# Reading an antibody interface with a TfoX N-terminal domain

The target is a TfoX N-terminal domain-containing protein, and the sequence here may be just one domain of it. Its site centers on a loop that mixes methionines with charged residues, joined by a phenylalanine from another loop and by nearby strands.

Target sequence: MKYNETLALRVAERLMHIPDVEEKEMFSGLVFMVNGKMCIGVSKESMMVRLDPNILENLSDKDGWQQMVMGDRPMKGYISVLEDVLVRNDELDFWVNLALSFNPLAKASKRNNRKAANL

The binder is an antibody Fv, starting as: VH: QVQLVQSGAEVKKPGSSVKVSCKASGYTPEIYDDSWVRQAPGQGLEYLGYIFDAFEYDNYNDKFKGRVTITADKSTSTAYMELSSLRSEDTAVYYCARELYKNDDPLENVWGQGTMVTVSS VL: DVVMTQSPLSLPVTLGQPASISCRSSQSLVEGKGDSVLYWFQQRPGQSPRRLIYKASNRDSGVPDRFSGSGSGTDFTLKISRVEAEDVGVYYCMQVNEEPDTFGQGTKLEIK

The two are predicted to dock like this:
């Protein structure tokens, strides 16, 4: 399958209380858009988390995550968390809550800003 | 075989804006990024920025202080670069480039033919 | 910004002889898994740039095997084992490890 459907359902459950959530199938996974901004992605073996890059030094002692890289480019503010770590509900809660705490501060893409202006 | 075709040369006055298009043809995988690079006459290459549209991620060279905007239109397979508040120093050939990915690894790097933008008073 | 310094800036070479171009970065280009994220580009007269090498040592598809890249960390080299007439142009190194991407100044390769 294109992504871990069980993990995606567990993420969706944790986002149910949020009014503006949209699911988009893209890349090799499912992306949860929260308030029109990329928030969490679920792939086959991992979860993408969008967060404040400045907090990563606080996570140096925590296992099971890495800086997300596309090709050769590090994607600042995006990390990948291994599925194995996320079997535990408290770990999934930690990462989901971290993504949600950053979401209000995340910038929408310039494309989204232009769409809003044109409407 | 992906090909990138850019819009034609432009002559602009200082203070105006220019928008260069870059149309992709051929098969494009789901994951790619679009970069913009310029080259002033007789000079080296200078990075402007890139957009990783699928992740809603962009990065711009701060040297341009927000004068550069890179966008994409998936329905037409076209990327755009807009440079505002033009100065004579912005006279250059502007290139688009696309990095294609497979399984998060680089697969192919393709460049457009370049668009000459001349800014003169 | 990461500064990329190329040498030499001008490189006259006799046909059939080897050529070597150096690129040095102001900081290490090793990402967490040990790969050095450095690219080499060729720009022939009047043409768009073309990538030759990615990740310091990997040739792009269609690049002749006379081109090779080496180095890691801060010091990198592009070698052409036997220069051909079609190799005339300007060669650029580029890093993508730290935003913004930055290029070296370019090395102009000429046949003498």
């Amino acid at each position: 399958m294109k992504y871990n459907e069980t993990l995606a359902l567990r993420v969706a459950e944790r986002l149910m209380h949020i009014p503006d959530v949209e699911e988009k199938e893209m890349f090799s996974g499912l992306v949860f858009m929260v308030n029109g901004k990329m928030c969490i992605g679920v792939s086959k073996e991992s979860m993408m988390v969008r967060l404040d890059p400045n907090i990563l030094e606080n996570l140096s002692d925590k296992d099971g995550w890495q800086q997300m890289v596309m090709g050769d480019r590090p994607m600042k503010g995006y990390i990948s968390v291994l599925e194995d770590v996320l079997v535990r509900n408290d770990e999934l809660d930690f990462w989901v809550n971290l993504a949600l705490s950053f979401n209000p501060l995340a910038k929408a893409s310039k494309r989204n800003n232009r769409k809003a202006a044109n409407l | 075989q992906v090909q990138l075709v850019q819009s034609g040369a432009e002559v602009k006055k200082p203070g105006s804006s220019v928008k260069v298009s870059c149309k992709a043809s051929g098969y494009t995988p789901e994951i790619y990024d679009d970069s913009w690079v310029r080259q002033a006459p007789g000079q080296g290459l200078e990075y402007l920025g890139y957009i990783f549209d699928a992740f809603e991620y962009d990065n711009y060279n701060d040297k341009f202080k927000g004068r550069v905007t890179i966008t994409a239109d998936k329905s037409t397979s076209t990327a755009y670069m807009e440079l505002s508040s033009l100065r004579s120093e912005d006279t250059a050939v502007y290139y688009c480039a696309r990095e294609l990915y497979k399984n998060d690894d680089p697969l192919e790097n393709v460049w457009g033919q370049g668009t000459m933008v001349t800014v003169s008073s | 910004d990461v500064v990329m310094t190329q040498s030499p800036l001008s490189l006259p070479v006799t046909l059939g002889q080897p050529a070597s171009i150096s690129c040095r970065s102001s900081q290490s280009l090793v990402e967490g898994k040990g790969d050095s994220v450095l690219y080499w580009f060729q720009q022939r007269p009047g043409q768009s740039p073309r990538r030759l090498i990615y990740k310091a040592s990997n040739r792009d598809s269609g690049v002749p095997d006379r081109f090779s890249g080496s180095g890691s960390g801060t010091d990198f080299t592009l070698k052409i084992s036997r220069v051909e007439a079609e190799d005339v142009g300007v060669y650029y190194c580029m890093q993508v490890n730290e935003e913004p991407d930055t290029f070296g100044q370019g090395t102009k390769l000429e046949i003498k």

H: and L: mark its heavy and light chains, and target residues have no prefix. Numbering is sequential along each chain. All structures and binding effects are computed rather than measured, with a model scoring each interface. Every design is built from, and compared with, the best so far, called the baseline.

## H:P106I

What happens when H:P106I replaces a rigid proline in CDR-H3 with a branched side chain? The design ranks about the same, so the baseline stays. The proline rests against G71, whereas isoleucine only grazes G71 and D72. Elsewhere, H:D58 gains a hydrogen bond to the K110 backbone, with no net benefit.

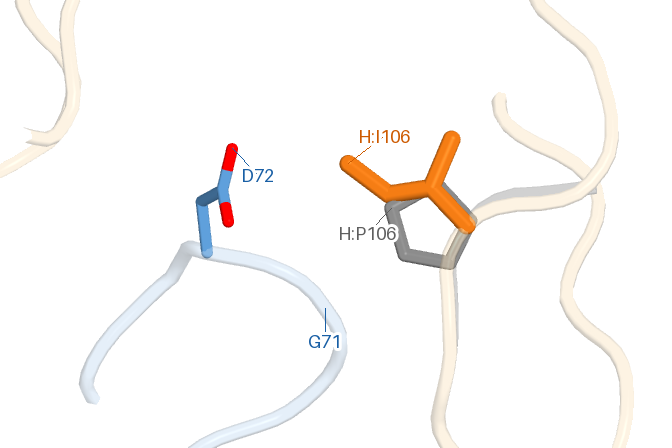
H:P106I beside G71 and D72, with the old side chain gray, the new one orange and target residues blue. Each close-up shows one of several predicted models, with close polar atoms joined by dashes; the description keeps to bonds found in a majority of the models.

## H:F52S and H:F55L

How does CDR-H2 fare with the smaller side chains of H:F52S and H:F55L? It ranks worse, and neither swap is kept. In the baseline, H:F52 lies against M70, while H:F55 nestles among F27, M68, M70 and M75. The variant cannot be placed reliably, so its contacts are unknown. Reduced coverage of this hydrophobic patch is a plausible cause, though neither swap can be singled out.

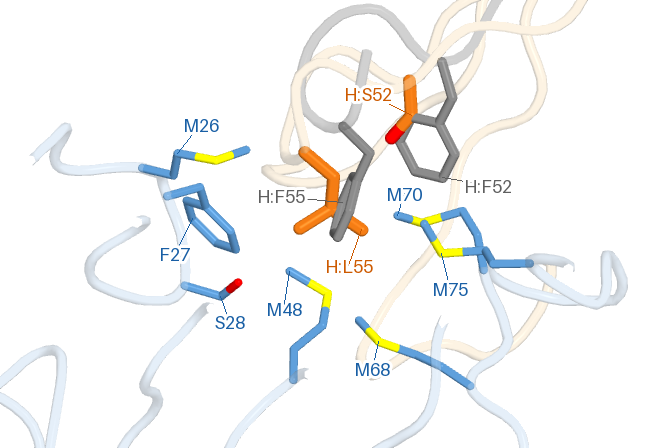
H:F52S and H:F55L with target residues including F27, M68, M70 and M75.

## L:N97L and L:D101E

Do L:N97L and L:D101E, both in CDR-L3, shift the ranking? It stays about level, and the baseline stands. Asparagine and leucine alike only brush P74, and glutamate preserves the salt bridge that aspartate makes with R73. Although H:D33 gains packing against R73, the chemistry of the interface changes little.

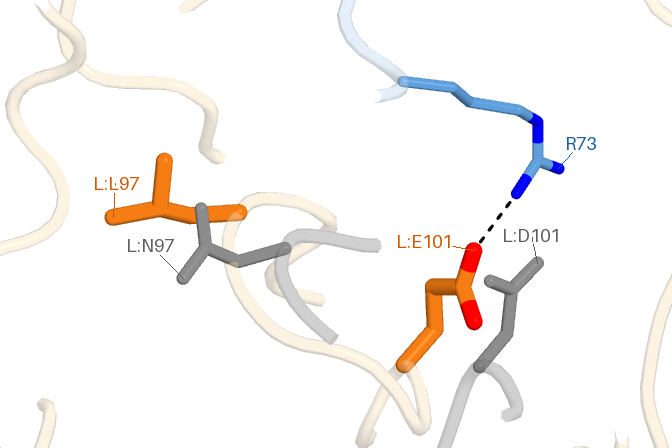
L:N97L and L:D101E shown with R73.

## L:V37A

What comes of trimming a CDR-L1 side chain with L:V37A? This design ranks better and becomes the baseline. Both valine and alanine sit against D72, and the smaller residue may leave that aspartate more room. The contacts do not really explain the gain, however: the only addition is L:D35 coming close to D72, a normally unfavorable pairing of like charges.

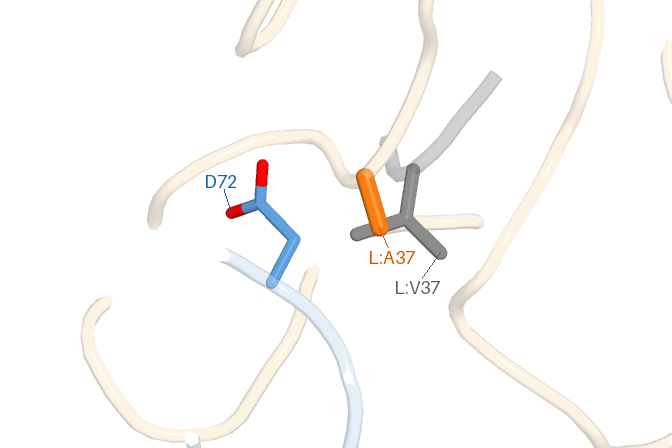
L:V37A next to D72.

## H:P106I and L:G32S

What if H:P106I comes together with L:G32S in CDR-L1? The pair is superior by the score, and both swaps carry forward. H:I106 meets G71 as the proline does. Where glycine has no stable target contact, L:S32 forms a hydrogen bond to the Q67 backbone.

Other contacts shift too. H:F55 settles against Y78 and H:N103 bonds to S28, while H:E30 loses a bond to the F27 backbone and L:E99 leaves K76. The serine seems the likelier contributor, since H:P106I alone makes little difference, but that comparison uses an earlier baseline.

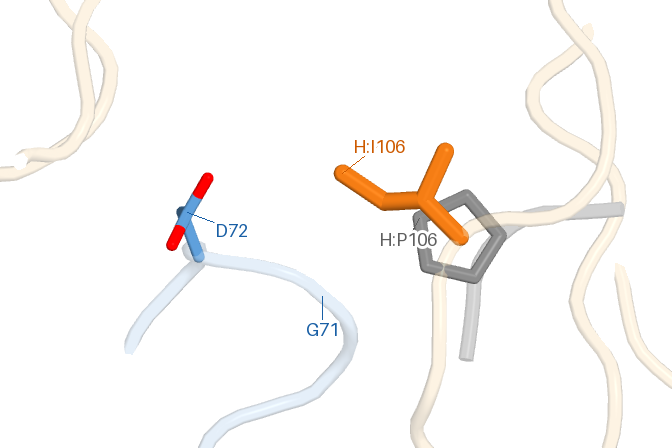
H:P106I with G71 and D72.

## H:E30D and H:S35D

How do the aspartates of H:E30D and H:S35D suit CDR-H1? The design ranks worse and is set aside. H:D30 presses against F27, which the glutamate only skims. H:D35 turns a hydrogen bond with R73 into a salt bridge, and H:Y47 also bonds to R73. Meanwhile, H:F55 loses its packing with Y78, and H:N103 its bond to S28.

A new salt bridge need not be a net gain. R73 already pairs with H:D33 and L:D101 in the starting design, so another acid may crowd negative charges together.

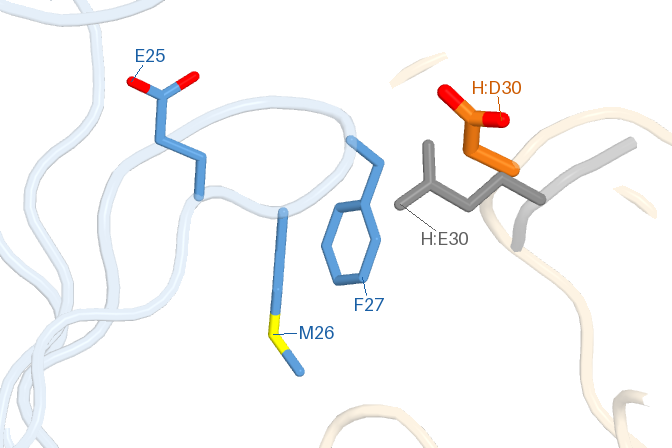
H:E30D near E25, M26 and F27.

## H:Y57E and L:A37N

Where do H:Y57E in CDR-H2 and L:A37N in CDR-L1 leave the design? It is far inferior by the score, and the baseline holds. H:Y57 lies against M75, K76 and Y78 and hydrogen-bonds to the K76 backbone, while L:A37 touches D72. No dependable arrangement emerges for the variant. Glutamate may be a poor substitute for the broad ring, asparagine may crowd D72, or both.

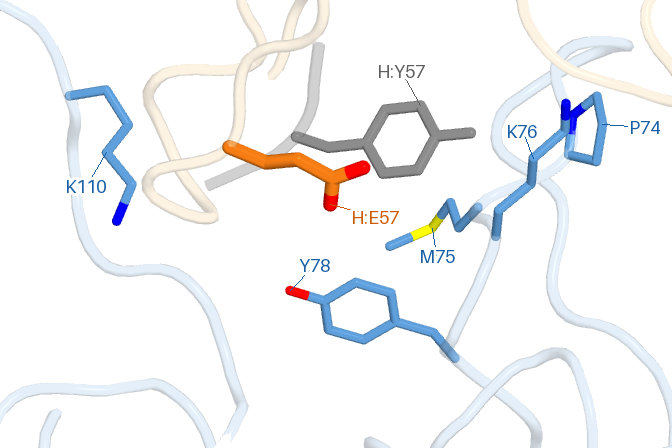
H:Y57E with P74, M75, K76, Y78 and K110.

## H:D104F

What does an aromatic ring do in CDR-H3, as in H:D104F? The ranking hardly moves, and the swap is not kept. Aspartate contacts M70, while phenylalanine reaches F27 and M68 as well. Both make the same backbone-to-backbone hydrogen bond with G71, which may matter more than the side chain. H:E30 and H:I31 gain contacts too, but H:Y57 parts from Y78 and H:N103 from S28, perhaps canceling the gains.

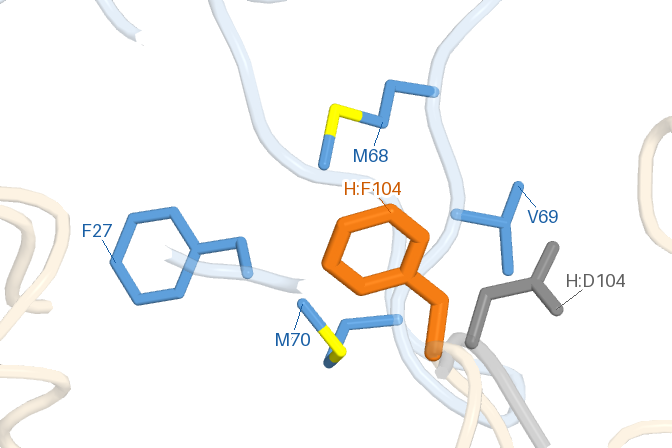
H:D104F among F27, M68, V69 and M70.

## H:E56K

What follows from reversing a CDR-H2 charge with H:E56K? The design ranks far worse, so glutamate stays. In the current baseline, H:E56 forms a salt bridge with R50 and a hydrogen bond to the M38 backbone. The lysine variant's placement is uncertain, but a positive side chain would be expected to forfeit that bridge and repel R50.

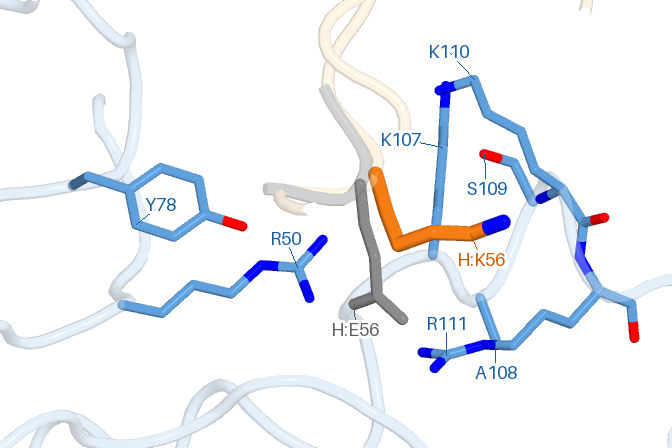
H:E56K, laid onto the earlier design's pose, with R50, Y78 and K107 through R111.

## H:Y57Q and H:Y101L

How does the score respond when H:Y57Q and H:Y101L replace tyrosines in CDR-H2 and CDR-H3? It places the design far below the baseline, and both swaps are dropped. H:Y57 normally covers M75, K76 and Y78, and H:Y101 leans on M70 and G71. The new contacts cannot be read with confidence. Both designs lacking H:Y57 fall sharply, which suggests that its ring matters, although each carries a second swap.

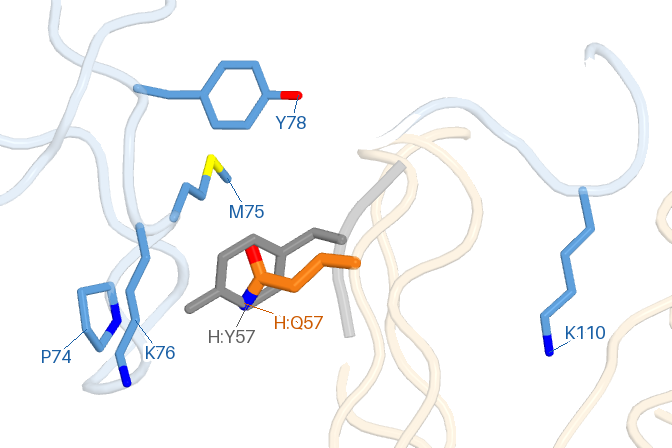
H:Y57Q with P74, M75, K76, Y78 and K110.

## H:E30D

What does H:E30D do by itself? It roughly ties with the baseline, which is retained. Glutamate lightly touches E25, M26 and F27, and the shorter aspartate makes no lasting contact. Because the baseline is the same as for the H:E30D and H:S35D pair, that earlier decline now points to H:S35D, alone or in combination.

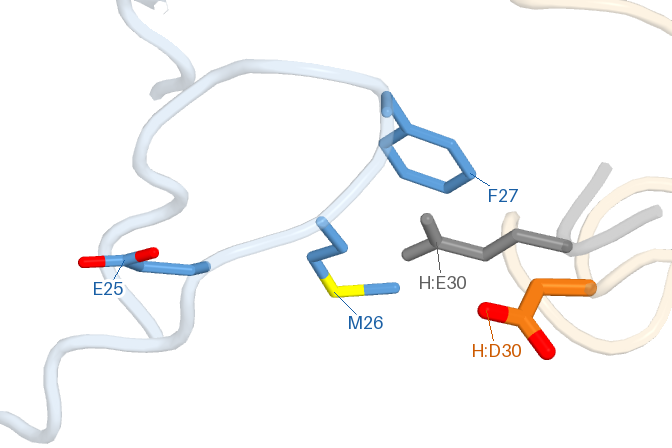
H:E30D alongside E25, M26 and F27.

## L:K33H and L:V96W

How do L:K33H in CDR-L1 and L:V96W in CDR-L3 compare with the baseline? Together they rank far worse, and neither is adopted. Histidine keeps lysine's contact with V69 and adds packing and a hydrogen bond at Q66. Tryptophan touches D72 and R73, as valine does. However, the bonds from L:S32 to the Q67 backbone and from H:N103 to S28 disappear. The bulky tryptophan may displace the target loop, but histidine could also be responsible.

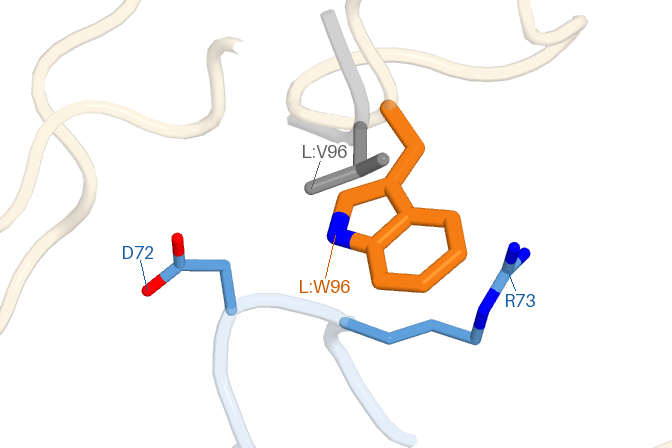
L:V96W beside D72 and R73.

## H:F52L and L:E31N

What is the effect of H:F52L in CDR-H2 with L:E31N in CDR-L1? The design ranks better, and both swaps enter the baseline. Leucine preserves phenylalanine's contacts with M70 and M75. L:E31 holds a negative charge close to D72, whereas neutral asparagine hydrogen-bonds to it. Relief of that repulsion is a reasonable explanation, though the swaps are not tested separately.

Elsewhere, H:E30 engages F27 and H:I31 meets M70, while H:F55 loses M68 and H:N103 loses S28.

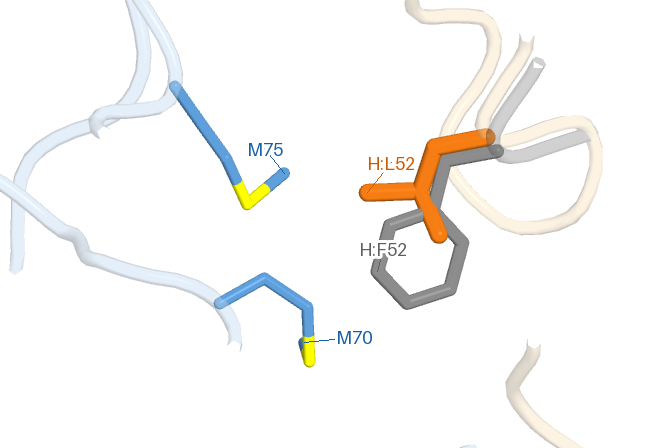
H:F52L with M70 and M75.

## H:D33H

What happens when H:D33H trades an acid for histidine in CDR-H1? The result is inferior by the score, so aspartate remains. Its salt bridge with R73 gives way to a hydrogen bond and packing, and H:E99 pairs with R73 instead. L:K55 loses its salt bridge with D72, L:K33 loses its bond to the G71 backbone, and L:N31 shifts to the backbone of D72. H:D33 may therefore help position the loop for both chains.

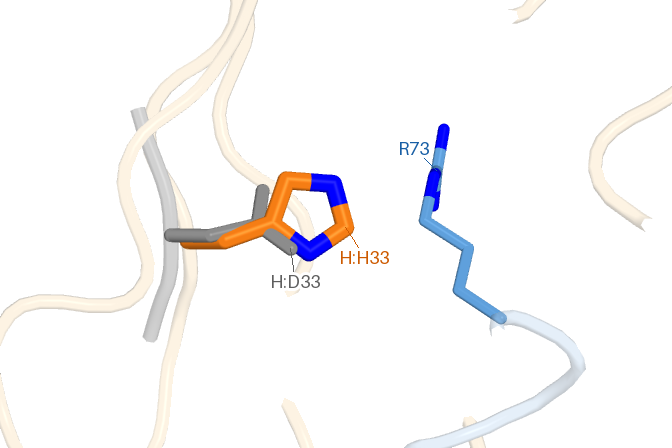
H:D33H next to R73.

## What this target wants from a binder

The best design carries H:F52L, H:P106I, L:E31N, L:G32S and L:V37A. It ranks far better than the start, and its interface is predicted with confidence.

Its sequence: VH: QVQLVQSGAEVKKPGSSVKVSCKASGYTPEIYDDSWVRQAPGQGLEYLGYILDAFEYDNYNDKFKGRVTITADKSTSTAYMELSSLRSEDTAVYYCARELYKNDDILENVWGQGTMVTVSS VL: DVVMTQSPLSLPVTLGQPASISCRSSQSLVNSKGDSALYWFQQRPGQSPRRLIYKASNRDSGVPDRFSGSGSGTDFTLKISRVEAEDVGVYYCMQVNEEPDTFGQGTKLEIK

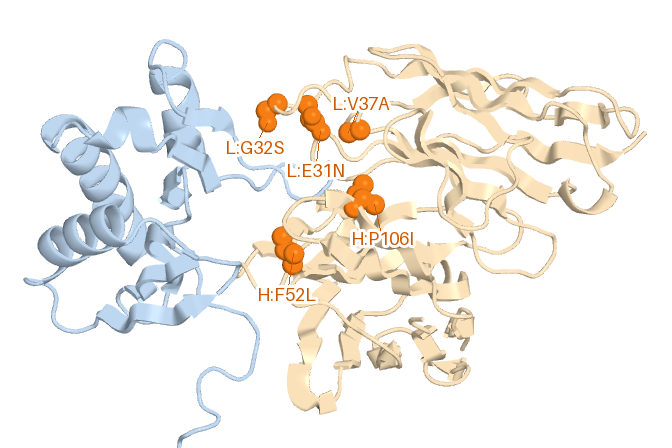
The whole final complex, with the target pale blue, the binder pale orange and side chains that differ from the start as orange spheres.

The predictions favor hydrophobic cover over F27, M70 and M75, supplied by aromatic H:F55, H:Y57 and H:Y101, with leucine sufficient at H:52. They also favor well-placed acids: H:E56 facing R50, and H:D33 facing R73, where L:101 appears to accept either acid.

Around D72, the preferred design combines small L:A37, neutral L:N31, hydrogen-bonding L:Y39 and positive L:K55. Small, polar L:S32 reaches the Q67 backbone.

The predictions disfavor a positive charge at H:56 and histidine in place of H:D33. Less certainly, because the evidence comes from paired swaps, they argue against removing the aromatic cover, adding an acid at H:35 or putting bulk at L:96. Extra contacts alone do not ensure better predicted binding, and matching each part of the site in charge and size appears to matter more.